Target: a type II toxin-antitoxin system RelE/ParE family toxin from Chryseobacterium.

Target sequence: MKSAVNMLIEITEKAEQDLEKIDEYLLNRWNNKVLINFYDQLESVLENIASGKIVYQSFENSDYSKVLISKHNTLVYHKSLEKITILRIINNFQSEEKKKL

Starting nanobody binder, numbered sequentially along the chain: QVKLQESGGGLVQPGGSLRLSCASSVPVSDILAMGWYRQAPGKQRELVAGITRGGRTIYADSVKGRFTISRDDAKNTVFLQMNSLTTEDTAVYYCNAFYAEGFTVEEYWGQGTQVTVSS

Co-folded model of the target and the binder:
């Protein structure tokens, strides 16, 4: 069965690397709830994007959008009629160099 | 649904060694993190060791230098090598995994394997 998100979701290699670093960071203390909660928040944000009912801010005045997943992380994405492309999942407290597309 | 099956527990003398295995029904290379917990009678379950998909390991202070967690992708198995065992290591050992289906992460547990360190 399809996921709760009724759109194709693609993820860039850079965003996959972002997720791997987030997984490592959240597992630093090995708190079972923290990792699961992050992914619940990410899924919730993706569902909101797919619904089309929420308008999110432009990312750096580009055609891409941004939205908070949590106080620590921001999703950068592009939405077309057919798909959502995850471009980055950035740490809000990283240097500007690490936040680039 | 991910199934985890532990093996390798048993009775061992102090100073001895055991190797625990946790076989996974899905490729371990697809699992975000796997770990071992233990629970002694009357105590809370505690983390012993963990290994992430990227290969980073973490250990409880009480087992550092004695226990080693490792992963064998070809066998779909995570191992816990336990050396220099003491009676304080006596517990049921549980395998644990975080697995993602799309962007939903769930936690899975094995049934546990008994480790008894006794003269």
């Amino acid at each position: 069965m399809k996921s709760a998100v009724n759109m194709l979701i693609e993820i860039t290699e850079k965003a996959e690397q972002d997720l791997e670093k987030i997984d490592e960071y959240l597992l630093n203390r090995w708190n079972n709830k923290v990792l699961i909660n992050f992914y619940d928040q990410l899924e919730s944000v993706l569902e909101n994007i797919a619904s089309g009912k929420i308008v999110y801010q432009s990312f750096e005045n580009s055609d891409y959008s941004k939205v908070l997943i949590s106080k620590h992380n921001t999703l950068v994405y592009h939405k077309s009629l057919e798909k959502i492309t995850i471009l980055r999942i950035i740490n809000n407290f990283q240097s500007e160099e690490k936040k680039k597309l | 649904q991910v199934k985890l099956q532990e093996s390798g527990g048993g009775l061992v003398q102090p100073g001895g060694s055991l190797r625990l295995s946790c076989a996974s029904s899905v490729p371990v290379s697809d699992i975000l993190a796997m770990g071992w917990y233990r629970q002694a009678p009357g105590k809370q379950r505690e983390l012993v060791a963990g290994i992430t998909r990227g290969g980073r390991t973490i250990y409880a202070d009480s087992v550092k230098g004695r226990f080693t967690i490792s992963r064998d992708d070809a066998k779909n198995t995570v191992f816990l090598q336990m050396n220099s065992l003491t009676t304080e290591d006596t517990a049921v050992y549980y395998c644990n995994a975080f697995y993602a289906e799309g962007f939903t992460v769930e936690e899975y547990w094995g049934q546990g394997t008994q480790v008894t360190v006794s003269s």

All structures and binding outcomes here are computed predictions, not measurements.

## Round 1

The binder's Thr104, in CDR3, grazes the target's Glu43. With valine in place of Thr104, is predicted binding tighter, looser or the same?

Result: About the same, so the starting design remains the current lead. Valine packs against Glu43, but a nonpolar group probably gains little beside a charged one.

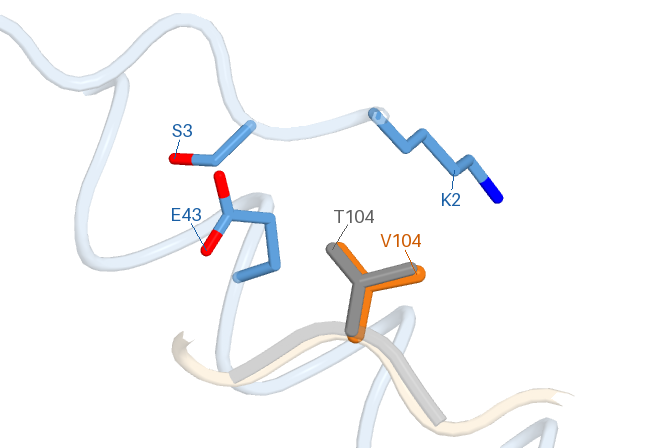
Valine in place of Thr104 near target Lys2, Ser3 and Glu43, with the old side chain gray, the new one orange and the target's residues blue. These views use one predicted model apiece and draw its polar contacts as dashes; only those that persist from model to model count as bonds in the text.

## Round 2

The binder's Leu32 (CDR1) rests on the target's Tyr39, while Phe103 (CDR3) nestles among the target's Ile9, Leu42, Leu46 and Ile86. Does predicted binding survive histidine in place of Leu32 and methionine in place of Phe103?

Result: No, it weakens greatly, and the edits are dropped. The variant cannot be placed reliably on the target. Histidine is more polar than leucine and methionine lacks a rigid ring, so either might unsettle hydrophobic packing.

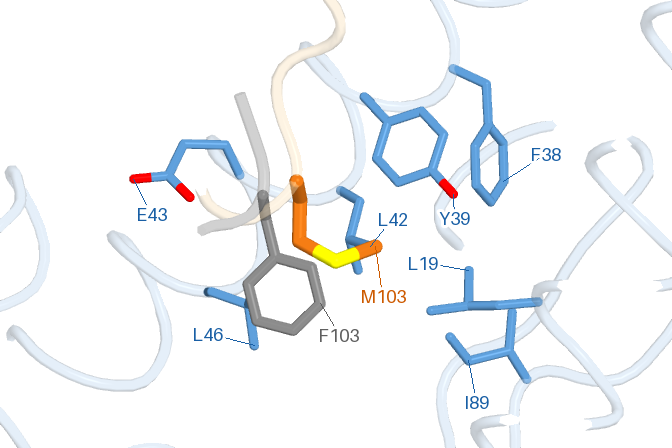
Methionine in place of Phe103, overlaid on the earlier design's pose, near target Tyr39, Leu42 and Leu46.

## Round 3

The binder's Ala33 (CDR1) and Thr52 (CDR2) lie against the target's Leu27 and Trp30, and Thr52 also hydrogen-bonds to target Glu24. How would binding shift with methionine in place of Ala33 and leucine in place of Thr52?

Result: It would likely weaken, so the current lead stays. No dependable pose emerges. The larger side chains may crowd this patch, and leucine has no hydroxyl to offer Glu24.

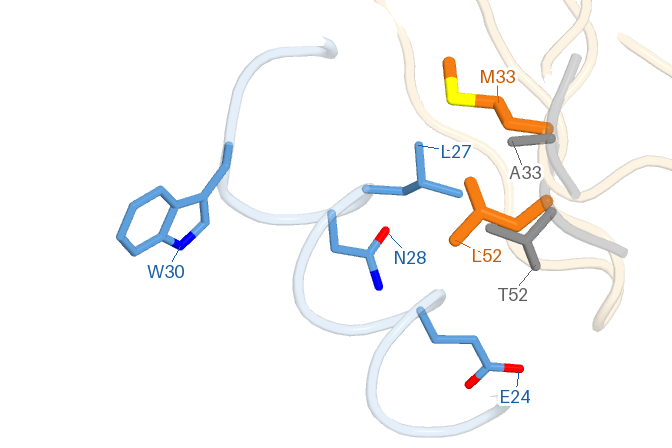
Methionine in place of Ala33 and leucine in place of Thr52, near target Glu24, Leu27 and Trp30.

## Round 4

The binder's Leu32 leans on the target's Tyr39, and Gly54 (CDR2) just brushes target Glu24. Do isoleucine in place of Leu32 and threonine in place of Gly54 bring a gain, a loss or no change?

Result: A predicted gain, and this variant becomes the current lead. Ile32 contacts the target's Asp23 and Leu35 as well as Tyr39. Thr54 packs against target Glu20 and Glu24 and hydrogen-bonds to the latter. Either a better hydrophobic fit or the new polar contact could be responsible.

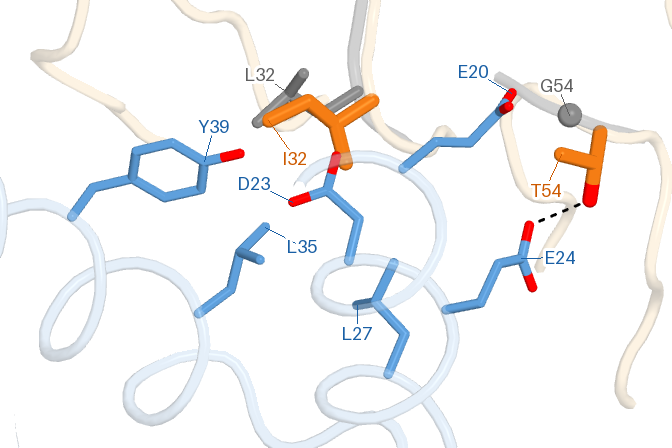
Isoleucine in place of Leu32 and threonine in place of Gly54, near target Glu20, Asp23, Glu24, Leu35 and Tyr39.

## Round 5

In the current lead, the binder's Thr104 hydrogen-bonds to the target's Glu43. Does valine in place of Thr104 improve complementarity here?

Result: No, predicted binding is essentially unchanged, and threonine stays. The similarly shaped valine trades the hydrogen bond for packing on Glu43, suggesting that the bond is worth little.

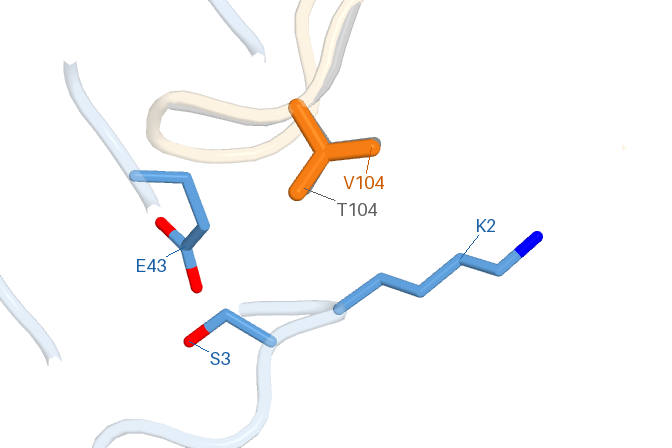
Valine in place of Thr104, near target Lys2, Ser3 and Glu43.

## Round 6

In CDR2, the binder's Gly50 skims the target's Trp30, while Thr52 packs against Trp30 and hydrogen-bonds to target Glu24. What is the verdict on glutamate in place of Gly50 and glycine in place of Thr52: tighter, looser or the same?

Result: Much looser in the prediction, and neither edit is kept. The binding pose is uncertain. Glutamate may force bulk and charge against Trp30, while glycine gives up threonine's packing and hydroxyl.

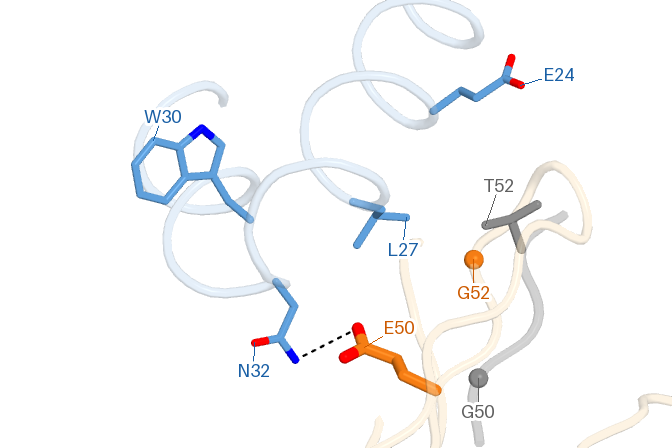
Glutamate in place of Gly50 and glycine in place of Thr52, near target Glu24, Trp30 and Asn32.

## Round 7

The binder's Phe98 (CDR3) presses against Asn32, Leu35 and Ile36 on a target helix. Does predicted binding survive alanine in place of Phe98?

Result: Yes, and it improves, making this the current lead. Ala98 itself hardly reaches the helix, but binder Val105 now packs against Leu35 and Ile36. The target's Asn32 also exchanges a hydrogen bond with binder Tyr37 for one with binder Asn96. The ring may have been keeping its neighbours from settling against the target.

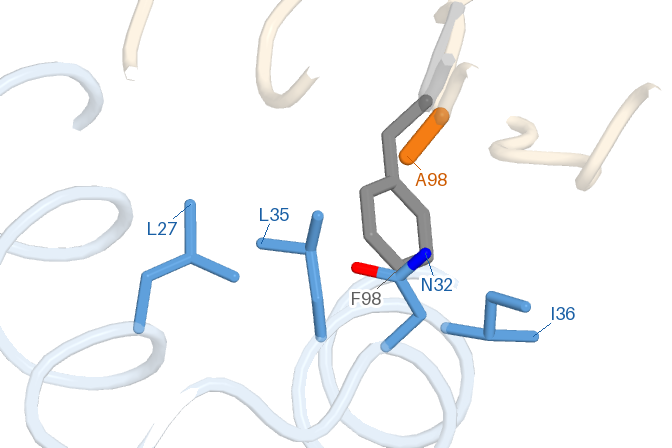
Alanine in place of Phe98, near target Asn32, Leu35 and Ile36.

## Round 8

The binder's Thr54 contacts the target's Glu20 and hydrogen-bonds to its Glu24. How would binding shift with glycine back in place of Thr54?

Result: It would probably not shift, and Thr54 is retained. Glycine makes only a glancing contact with Glu24, so threonine's interactions appear dispensable. This points to Ile32 as the source of the gain in round 4, although the background has since changed.

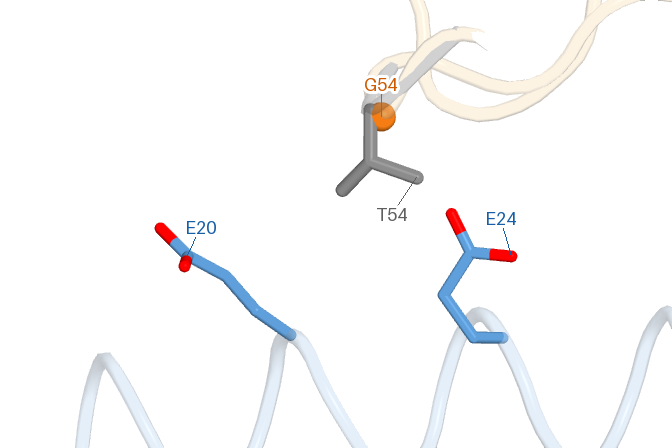
Glycine in place of Thr54, near target Glu20 and Glu24.

## Round 9

The binder's Gly50 sits at the edge of the target's Trp30, and Glu107 (CDR3) packs against and hydrogen-bonds to target Asn32. Gain, loss or no change from proline in place of Gly50 and tryptophan in place of Glu107?

Result: A large predicted loss, leaving the current lead as it is. The variant has no trustworthy pose. Proline could distort the binder's backbone, and tryptophan is a bulky substitute for a carboxylate that can accept a hydrogen bond from asparagine.

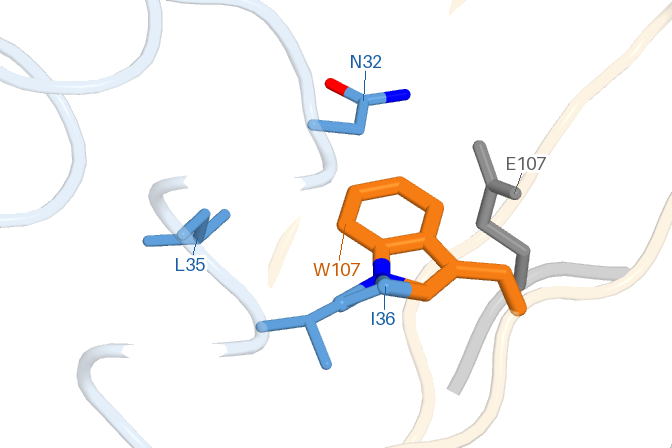
Tryptophan in place of Glu107, near target Asn32, Leu35 and Ile36.

## Round 10

The binder's Phe103 occupies a pocket formed by the target's strand residues Ile9, Ile11 and Ile86 and helix residues Leu42 and Leu46. Binder Thr104 hydrogen-bonds to target Glu43. Do tryptophan in place of Phe103 and histidine in place of Thr104 improve the fit?

Result: No, predicted binding stays about level, and the edits are set aside. Trp103 keeps the pocket contacts and also reaches target Ser3 and Glu43. His104 only brushes target Tyr39, Asp40 and Glu43, and binder Val105 leaves target Leu35. The pocket seems to accept a larger ring, though gains and losses may cancel.

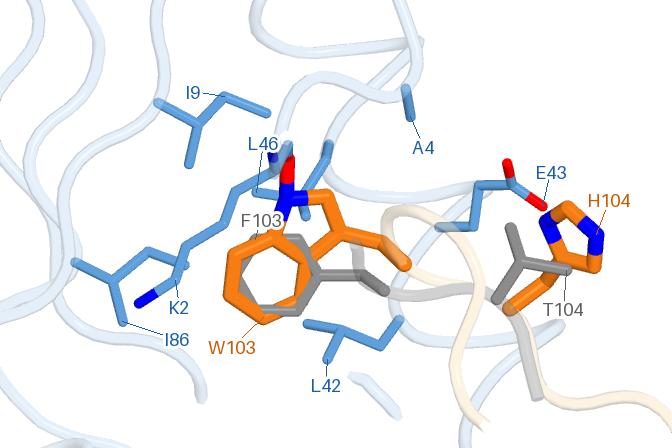
Tryptophan in place of Phe103 and histidine in place of Thr104, near target Ile9, Leu42, Glu43, Leu46 and Ile86.

## Round 11

The binder's Gly50 and Ile51, both in CDR2, lightly touch the target's Trp30. With glutamate in place of Gly50 and phenylalanine in place of Ile51, is predicted binding tighter, looser or the same?

Result: Far looser, so both edits are discarded. Glu50 hydrogen-bonds to target Asn32, and Phe51 makes no lasting contact. Binder Ile58 picks up target Leu27, but binder Ala33, Leu47 and Thr52 all lose their packing on Trp30. The added bulk probably displaces Trp30, a cost the new contacts cannot repay.

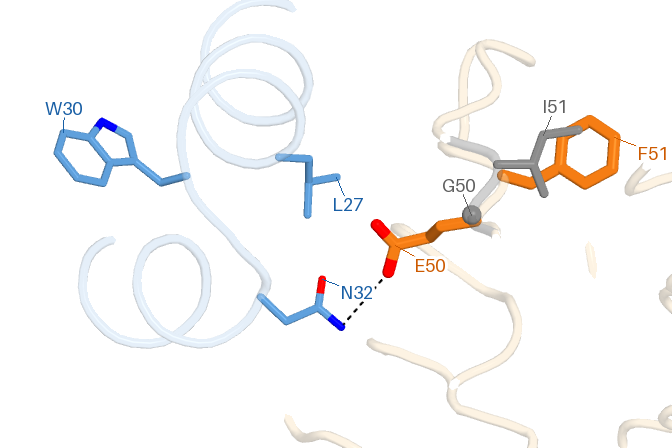
Glutamate in place of Gly50 and phenylalanine in place of Ile51, near target Leu27, Trp30 and Asn32.

## Round 12

The binder's Arg56 (CDR2) forms a salt bridge with the target's Glu24 and hydrogen-bonds to the backbone of Glu24 and Leu27. Does predicted binding come through intact with isoleucine in place of Arg56?

Result: No, it weakens, and arginine stays. Isoleucine packs against Glu24 but supplies neither charge nor side-chain hydrogen bonds. Binder Thr52 also lets go of Glu24, and Thr54 of target Glu20, suggesting that arginine anchors the surrounding loop.

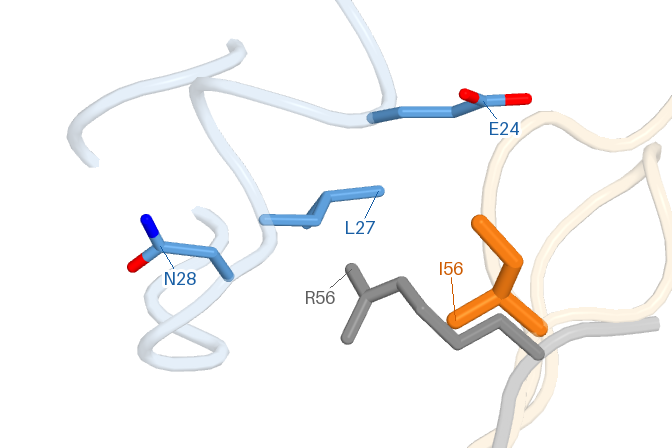
Isoleucine in place of Arg56, near target Glu24, Leu27 and Asn28.

## Round 13

The binder's Arg56 holds the target's Glu24 and nearby backbone, while Ala98 grazes target Asn32 and Leu35. How would binding shift with histidine in place of Arg56 and valine in place of Ala98?

Result: It would likely weaken, and the current lead stands. His56, shorter and mostly uncharged, finds no stable partner. Val98 packs against Asn32 and Leu35, and binder Tyr37 gains a hydrogen bond to target Trp30, but binder Val105 loses target Leu35 and Ile36. Both the missing arginine and renewed bulk at position 98 could contribute.

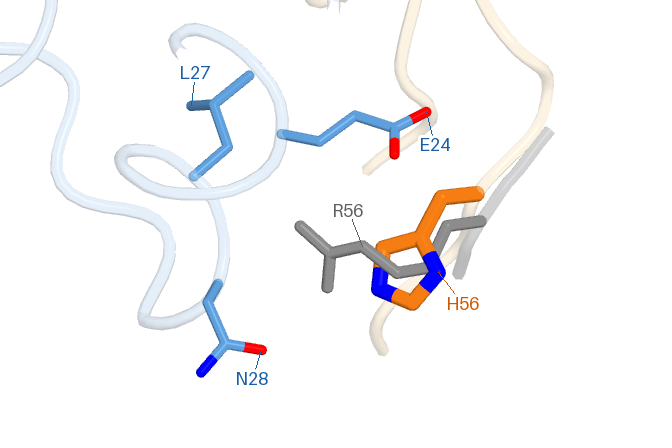
Histidine in place of Arg56, near target Glu24, Leu27 and Asn28.

## Round 14

The binder's Ile58 (CDR2) rests against the target's Trp30, while Glu106 (CDR3) has no consistent contact with the target. Gain, loss or no change from glycine in place of Ile58 and tyrosine in place of Glu106?

Result: A predicted gain, and the variant takes over as the current lead. Gly58 only skims Trp30, and Tyr106 grazes target Met1. Binder Ala33 loses its packing on Trp30, and Thr104 its hydrogen bond to target Glu43. These contacts do not explain the improvement, and neither edit can be credited alone.

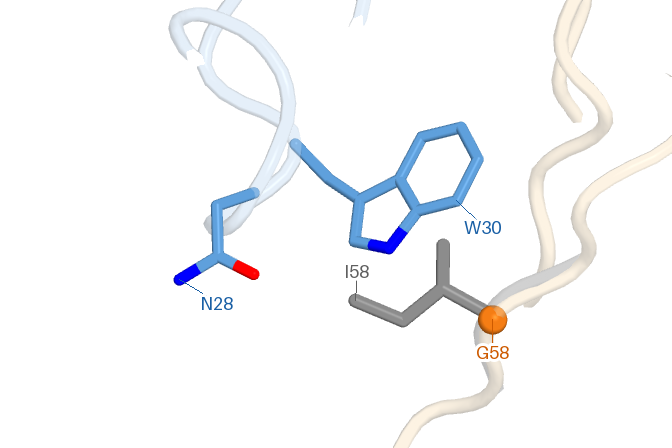
Glycine in place of Ile58, near target Asn28 and Trp30.

## Round 15

The binder's Arg56 pairs with the target's Glu24 and adjacent backbone, and Glu107 hydrogen-bonds to target Asn32. Do serine in place of Arg56 and threonine in place of Glu107 improve complementarity?

Result: No, predicted binding worsens sharply, and neither edit is carried forward. Ser56 merely brushes target Trp30, and Thr107 scarcely reaches target Asn32 and Ile36. Binder Thr104 regains its hydrogen bond to target Glu43, but both replacements seem too short to maintain the original polar links.

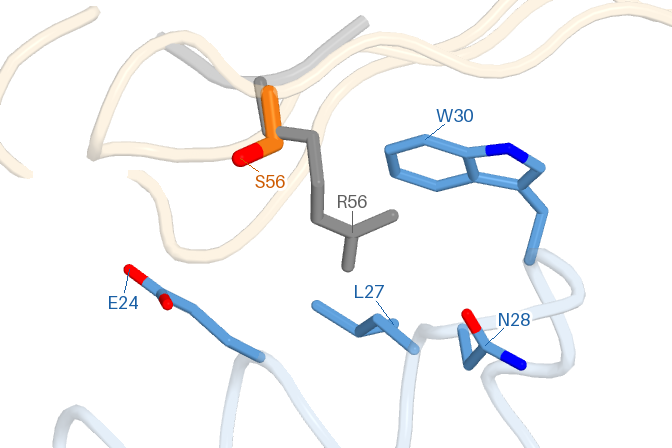
Serine in place of Arg56, near target Glu24, Leu27 and Trp30.

## Round 16

The binder's Asn96 (CDR3) hydrogen-bonds to the target's Asn32. What is the verdict on serine in place of Asn96: tighter, looser or the same?

Result: About the same in the prediction, so Asn96 stays. Serine has no regular contact with the target. The lost bond appears expendable, perhaps because binder Glu107 also engages Asn32.

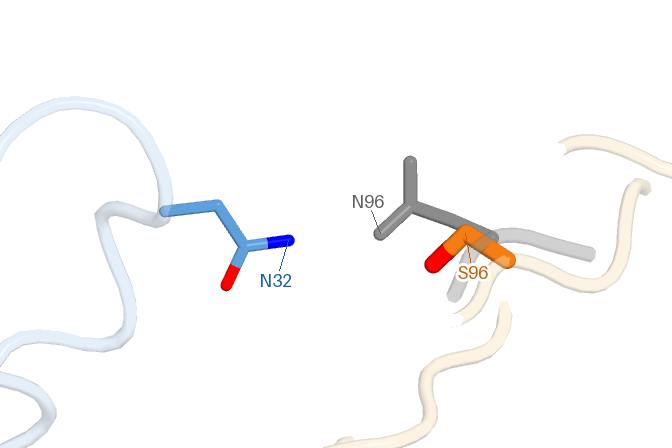
Serine in place of Asn96, near target Asn32.

## The overall best design

The best design comes from round 14 and carries isoleucine in place of Leu32, threonine in place of Gly54, glycine in place of Ile58, alanine in place of Phe98 and tyrosine in place of Glu106. It is predicted to bind far better than the starting nanobody, through a confidently modelled interface.

Its sequence: QVKLQESGGGLVQPGGSLRLSCASSVPVSDIIAMGWYRQAPGKQRELVAGITRTGRTGYADSVKGRFTISRDDAKNTVFLQMNSLTTEDTAVYYCNAAYAEGFTVYEYWGQGTQVTVSS

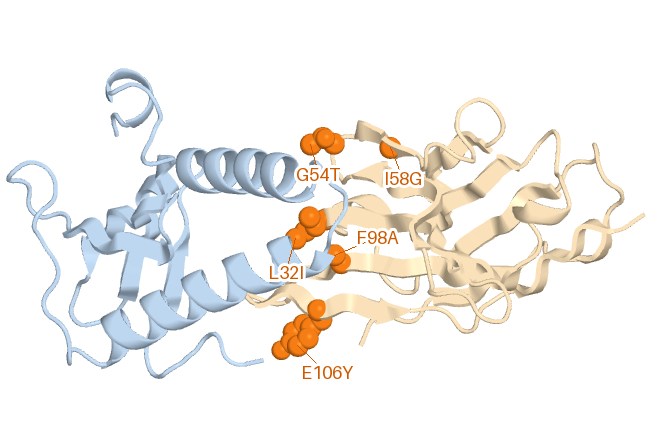
The whole final complex, with the target pale blue, the binder pale orange and the side chains that differ from the start as orange spheres.

## What this target wants from a binder

On the hydrophobic surfaces, the predictions favor an aromatic ring at binder position 103, in the pocket lined by target Ile9, Ile11, Leu42, Leu46 and Ile86. They also favor branched nonpolar side chains, Ile32 and Val105, against the target helix bearing Leu35. A small residue at binder position 98 seems to let Val105 settle there.

At the target's acidic Asp23 and Glu24, the best design places Arg53 and Arg56 in salt bridges, with Thr52 adding a hydrogen bond. Every variant lacking Arg56 is predicted to bind less well. Binder Glu107 is worth keeping opposite target Asn32, although it is never edited alone. Binder positions 54, 96 and 104 look more forgiving.

The predictions argue against crowding target Leu27 and Trp30, where the binder's small Ala33 and Gly50 sit alongside Leu47 and Thr52. Variants that enlarge position 33 or 50 all fare worse, though each carries a second edit. Extra contacts alone are a poor guide, since one side chain's new contacts can come at its neighbours' expense.